The target is the bacterial hydrogenase maturation factor HypA.

Target sequence: MSIAVNIIDILKGEMEKHDAARLKGVKLKIGELTAIEPESLRFCFEALTEGTNMEGAALTIEEISLKGKCLTCNTTFKLDRYFTTLCPRCGGKPGNLISGRELDIESMEIE

Starting minibinder: GRTPDFEAISRELNEIRARVFDEMRRVFDNNPGLSPEERRRIFEVYHRIFMREANEALRRARAA

This is the structural model for those sequences.
């Protein structure tokens, strides 16, 4: 998974900048709209870090639901990736996204 | 701890996603009769565009 490789390369670079001996943990925020499967990302992370100073790091993935606000009545409700869900209150179309677009490296912990 | 570099790349990735899906929303709005299967296929096209741009942004951040 190219995203996993690129994230790891960024973390590696940050460890080098700080002369870190070991990666203890990393927190990621992953929005549902990214279509990134957390278990797939975790598997790739573990495989790519094996035998490195990142091996054994705690990978915390916060999944963020895709939510929007109804154009008609402003009710906040969960959306699907294909934007087929209508407002459960009034049947109106979803408007602005409140959340679900995240792809963040929130923090890392090093030694 | 998170650094300013993480904030900037995370913000750039989110902005790429927003632009890509604004375009997809316009396609859906202009074609209201699309079936669920057609919407899924269109999503997959835009998701590939997002992933390409996201990986390019991450590579640039690595090189900096």
């Amino acid at each position: 998974m190219s995203i996993a490789v690129n994230i790891i390369d960024i973390l590696k670079g940050e460890m080098e900048k700080h002369d870190a001996a070991r990666l203890k943990g990393v927190k990621l925020k992953i929005g549902e709209l990214t279509a990134i499967e957390p278990e797939s990302l975790r598997f790739c992370f573990e495989a790519l870090t094996e035998g490195t100073n990142m091996e054994g790091a705690a990978l915390t993935i916060e999944e963020i639901s895709l939510k929007g606000k109804c154009l008609t009545c402003n009710t906040t409700f969960k959306l699907d990736r294909y934007f087929t869900t209508l407002c459960p209150r009034c049947g109106g179309k979803p408007g602005n996204l409140i959340s679900g677009r995240e792809l963040d490296i929130e923090s890392m912990e090093i030694e | 701890g998170r650094t300013p570099d993480f904030e900037a790349i995370s913000r750039e990735l989110n902005e790429i996603r927003a632009r890509v899906f604004d375009e997809m929303r316009r396609v859906f709005d202009n074609n209201p009769g699309l079936s669920p299967e057609e919407r899924r296929r269109i999503f997959e096209v835009y998701h590939r565009i997002f992933m390409r741009e996201a990986n390019e942004a991450l590579r640039r951040a690595r090189a900096a």

Every structure and outcome here is a prediction, and none rests on a binding measurement.

## Step 1: G1, N14, A61 and R62

Mutating the binder with G1->T, N14->E, A61->E and R62->H leaves predicted affinity about the same, so the starting design stays. Position 1 loses its backbone hydrogen bond to target M108, and H62 trades a salt bridge with target D9 for a hydrogen bond to its backbone. E61 sits more closely against target I10, while position 14 has no lasting contact either way. The gains and losses may cancel.

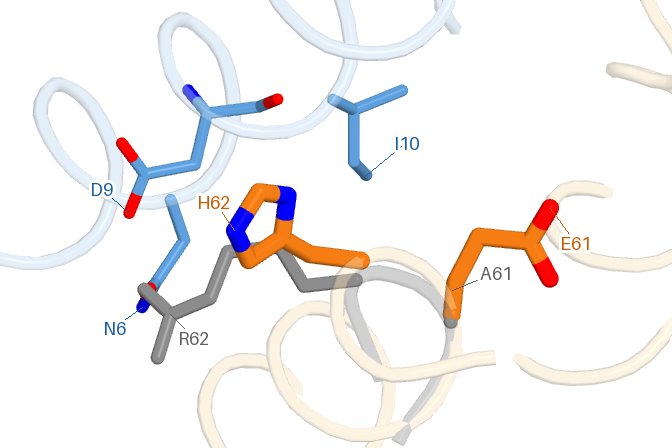
R62->H and A61->E with target N6, D9 and I10; old side chains are gray, new ones orange and target residues blue. Dashes in these pictures mark polar contacts in a single prediction; the text goes by what most predictions agree on, which may be fewer bonds.

## Step 2: S10

With S10->N in helix 1, the design is predicted to bind far better, and the mutation is kept. Serine only grazes target D104 and I105, whereas asparagine rests against D104 and hydrogen-bonds to the backbone of I105. These residues lie in a strand, and the longer amide side chain probably reaches a backbone group that serine cannot.

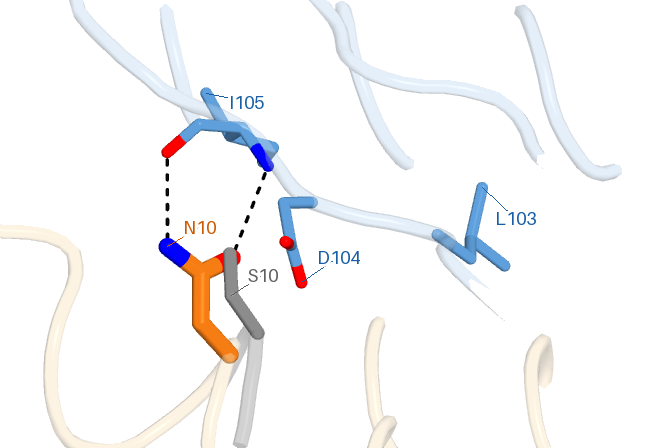
S10->N beside target L103, D104 and I105.

## Step 3: P4, I9, R25 and F28

P4->M, I9->L, R25->Q and F28->W together make little predicted difference and are dropped. M4 gains a backbone hydrogen bond with target M108 but leaves target E14. The shorter Q25 keeps touching target F83 while losing arginine's hydrogen bonds to the P94 and G95 backbone. W28 meets the same target rings as phenylalanine, Y82 and F83, and L9 stays peripheral.

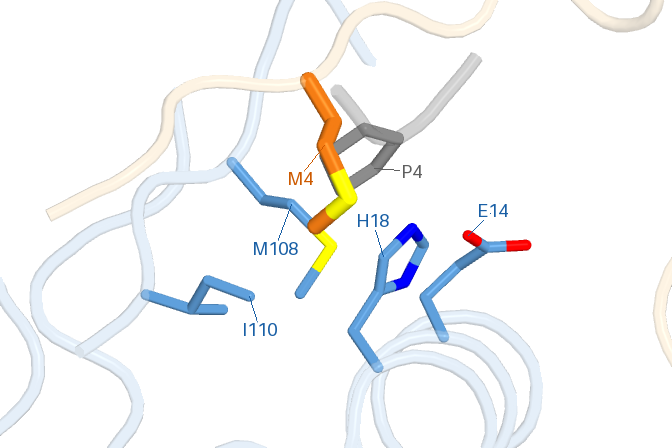
P4->M with target E14, H18, M108 and I110.

## Step 4: L58

L58->K in helix 2 is expected to hurt badly, so leucine stays. It normally nestles against I3, N6 and I10 on a target helix. The lysine variant cannot be placed reliably, which leaves its contacts unknown, but the cost of putting a charge against this largely hydrophobic patch is a plausible cause.

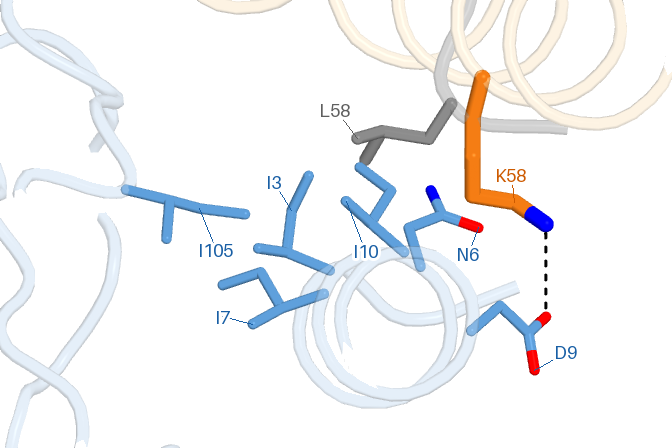
L58->K with target I3, N6, I7, D9, I10 and I105.

## Step 5: T3, I9, L13 and F21

The modelled interaction gets weaker with T3->M, I9->L, L13->I and F21->L, and the set is discarded. M3 and L9 only skim the target, I13 still meets target L103, and L21 adds target F83 and L97 to its L33 contact. Elsewhere, binder R17 loses its hydrogen bond to the target L103 backbone. A beta-branched isoleucine may fit helix 1 less well, although no mutation can be singled out.

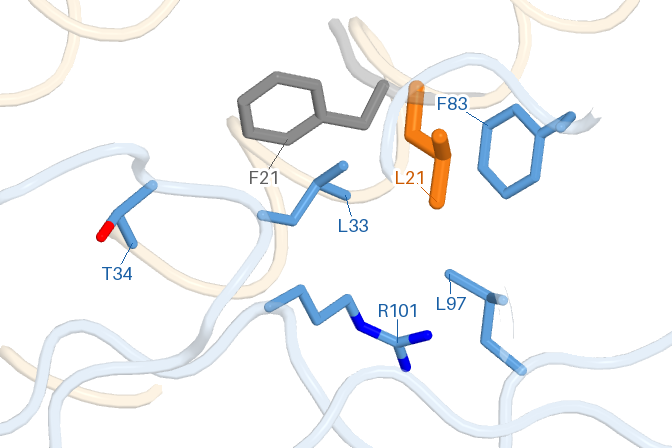
F21->L among target L33, T34, F83, L97 and R101.

## Step 6: R17

R17->I increases predicted affinity by a large margin, giving a new best design so far. Arginine forms a salt bridge with target D104 and hydrogen bonds to the backbone of target R101 and L103. Isoleucine gives these up, stays against R101, E102 and L103, and adds target T34. Meanwhile, binder N14 picks up a hydrogen bond to D104. A compact hydrophobic residue is probably cheaper to bury here, especially when a neighbour can satisfy the aspartate.

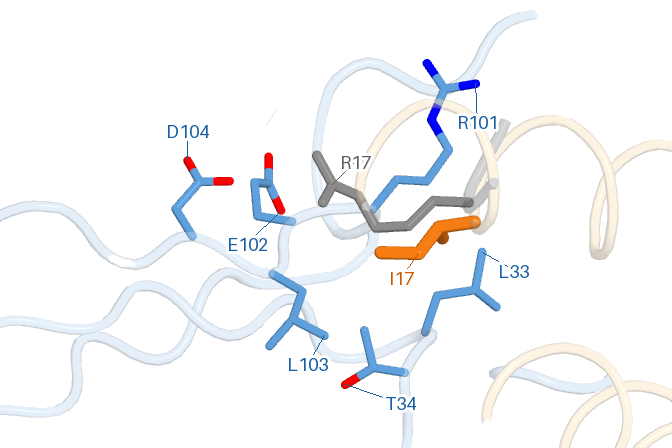
R17->I with target L33, T34 and R101 through D104.

## Step 7: F21, R39, N55 and L58

A variant carrying F21->N, R39->E, N55->D and L58->M is expected to be a much weaker binder and is not kept. E39 cannot donate arginine's hydrogen bonds to the backbone of target Y82 and F83. Both D55 and M58 lose contact with target I3, and N21 puts a polar amide against hydrophobic target L33. Any of these could contribute.

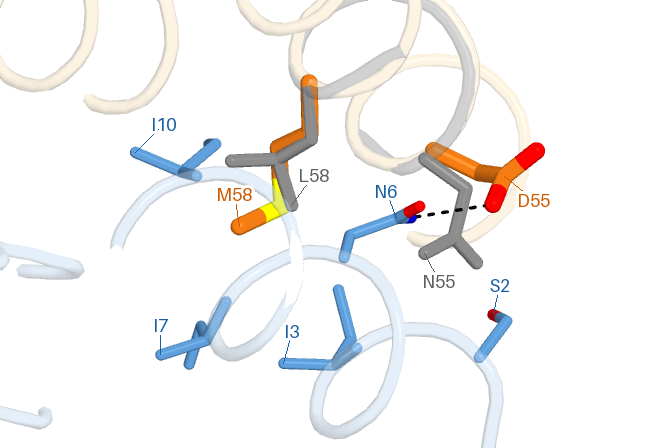
L58->M and N55->D with target S2, I3, N6, I7 and I10.

## Step 8: P4

On its own, P4->M leaves the modelled interaction about as strong, and proline remains. Both residues touch target H18 and M108. As in step 3, methionine gains a backbone hydrogen bond with M108 and loses target E14, apparently an even trade.

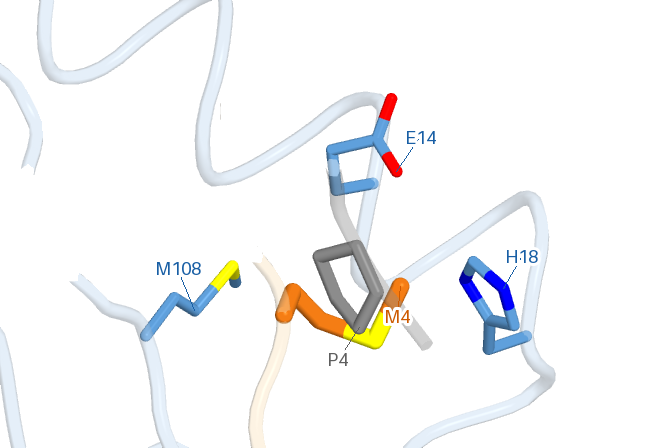
P4->M beside target E14, H18 and M108.

## Step 9: I17, F21, M51 and R59

Predicted affinity decreases with I17->L, F21->Y, M51->Y and R59->W, so none is carried forward. Y21 adds a hydrogen bond to the backbone of target L33, but L17 loses target L103, and binder Y51 and F50 both lose target I36. W59, like arginine, merely brushes target N6. The lost hydrophobic contacts may outweigh the new bond.

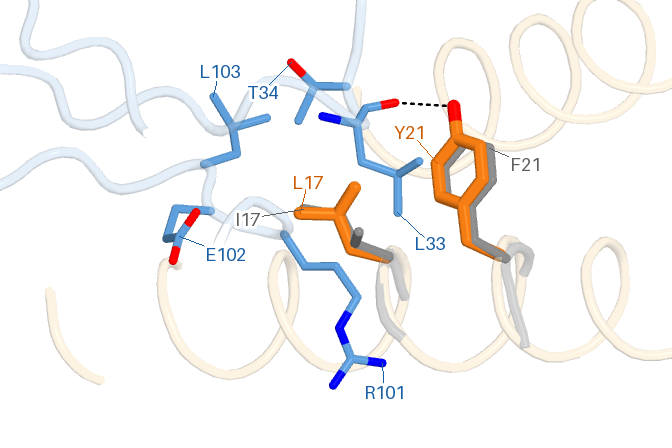
I17->L and F21->Y with target L33, T34, R101, E102 and L103.

## Step 10: D5

D5->S is expected neither to help nor to hurt, and is set aside. In the best design so far, this loop position has no lasting target contact with either side chain, which fits the flat result.

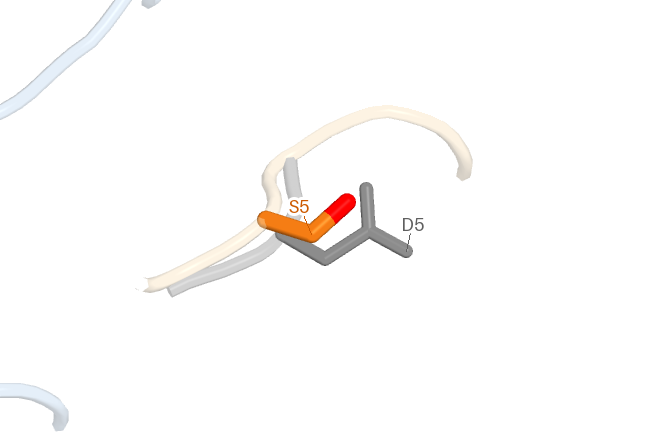
D5->S, with no target residue near enough to draw.

## Step 11: T3

Predicted binding is essentially unchanged by T3->R, so threonine stays. Both side chains make only glancing contact with target H18, and the added charge finds no steady partner.

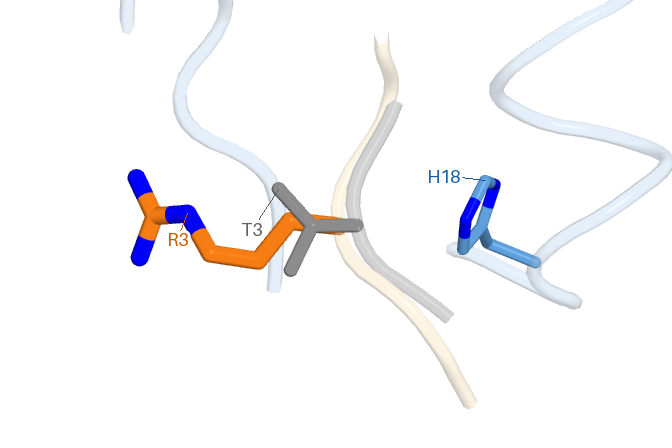
T3->R near target H18.

## Step 12: T3, D5, E7 and I9

Combining T3->R, D5->S, E7->P and I9->L makes the modelled interaction stronger, and all four are kept. R3 now forms a salt bridge with target E109, and L9 settles against target I10. S5 grazes target E106, while position 7 stays off the interface. Binder R2 also gains a backbone hydrogen bond with target I110.

Since T3->R and D5->S are each neutral alone, the gain presumably needs the other mutations or the combination. Proline is often well tolerated at the start of a helix and might help orient the preceding loop along the target strand, but its effect is not isolated.

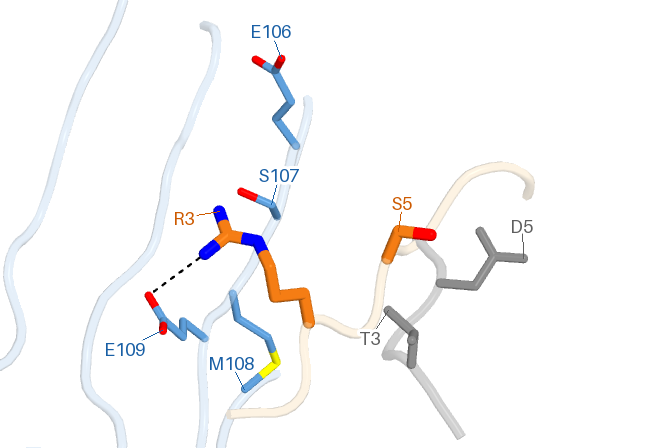
T3->R and D5->S with target E106 through E109, the old binder overlaid on the new pose.

## Step 13: S5, I17, R39 and R62

With S5->K, I17->W, R39->W and R62->Y, the design is predicted to bind far worse, and the set is rejected. W17 loses target E102 and L103, perhaps because it is too bulky to sit as isoleucine does. W39 loses the hydrogen bonds to the backbone of target Y82 and F83. Y62 gives up both a salt bridge with target E16 and a hydrogen bond to the target D9 backbone. K5 stays at the margin, so the aromatic substitutions are the likelier causes.

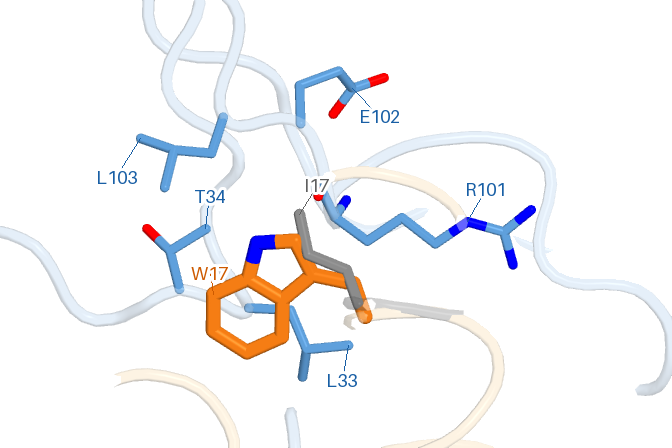
I17->W with target L33, T34, R101, E102 and L103.

## Step 14: N55

N55->S has little effect on predicted affinity, and asparagine is retained. N55 lies against target S2 and I3 and hydrogen-bonds to target N6 and the I3 backbone, whereas serine hardly reaches any of them. The contacts do not explain why this costs so little.

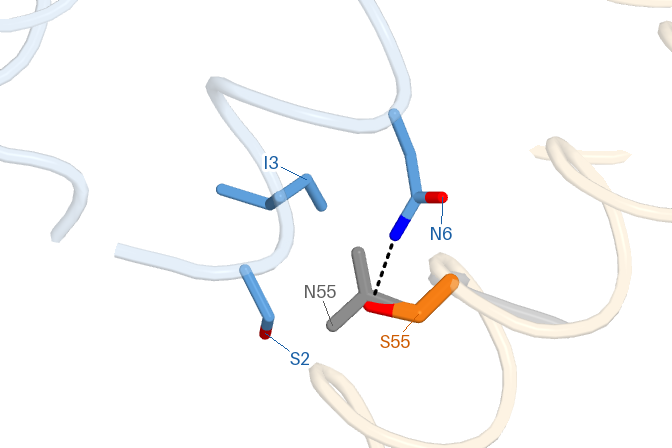
N55->S beside target S2, I3 and N6.

## Step 15: L13, A18, N55 and A61

L13->P, A18->E, N55->S and A61->W are expected to hurt greatly as a group and are dropped. Yet E18 gains a salt bridge with target R101, W61 leans on target I10, and S55 hydrogen-bonds to target S2 and N6. P13 still touches target L103, but it is the main suspect because proline inside a helix disrupts backbone hydrogen bonding. Consistent with a disturbed helix 1, binder L9 loses target I10 and binder I17 loses target E102.

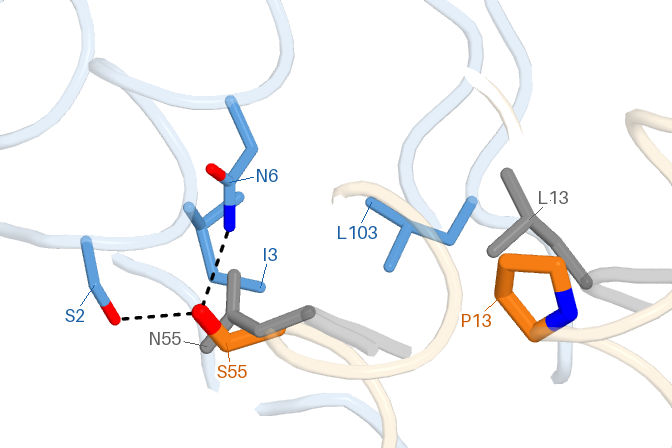
N55->S and L13->P with target S2, I3, N6 and L103.

## Step 16: R3

The reversion R3->T is predicted to bind about equally well, so arginine stays. Threonine still contacts target E109 without the salt bridge, which suggests that this charge pair is not essential to the gain in step 12.

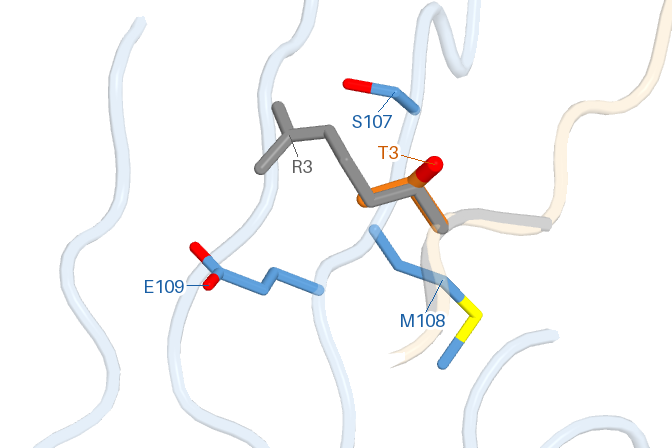
R3->T with target S107, M108 and E109.

## The final design and what the predictions favor

The overall best is the step 12 design, which carries T3->R, D5->S, E7->P, I9->L, S10->N and R17->I and is predicted to bind far better than the start.

Final sequence: GRRPSFPALNRELNEIIARVFDEMRRVFDNNPGLSPEERRRIFEVYHRIFMREANEALRRARAA

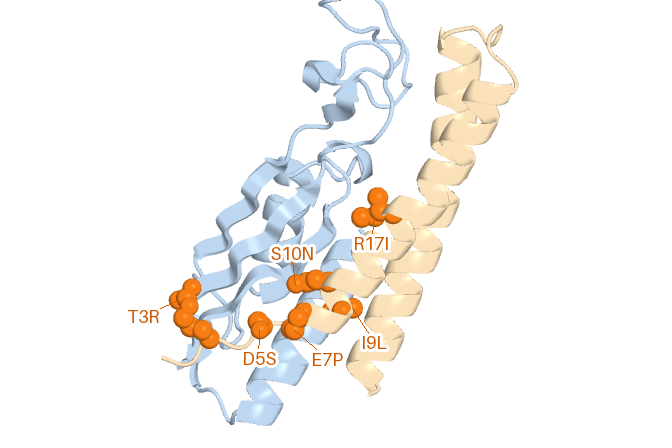
The final complex, with the target pale blue, the binder pale orange and side chains that differ from the start as orange spheres.

The clearest preferences lie along target residues R101 to I110. Here the predictions favor asparagine at binder position 10, to reach the strand backbone, and compact, hydrophobic isoleucine at 17. Binder N14 adds hydrogen bonds, and the N-terminal loop pairs its backbone with target M108 and I110.

Around this, the modelled interface uses hydrophobic side chains: binder F6 and L9 at target I10, L13 and F50 at target L103, F21 at target L33, M24, F28 and F43 around target Y82 and F83, and L58 at target I3. Binder R39 and R62 donate hydrogen bonds to the target backbone and look worth keeping, although they are only changed in groups, and one group replacing R62 is neutral. Binder positions 3, 4, 5 and 55 tolerate the single mutations tried.

The predictions argue against lysine at binder position 58 and, less directly, against proline at 13 or a bulky ring at 17. They also give little reason to chase salt bridges for their own sake: the one at position 3 is dispensable, and predicted affinity rises sharply when isoleucine replaces the bridging arginine at 17.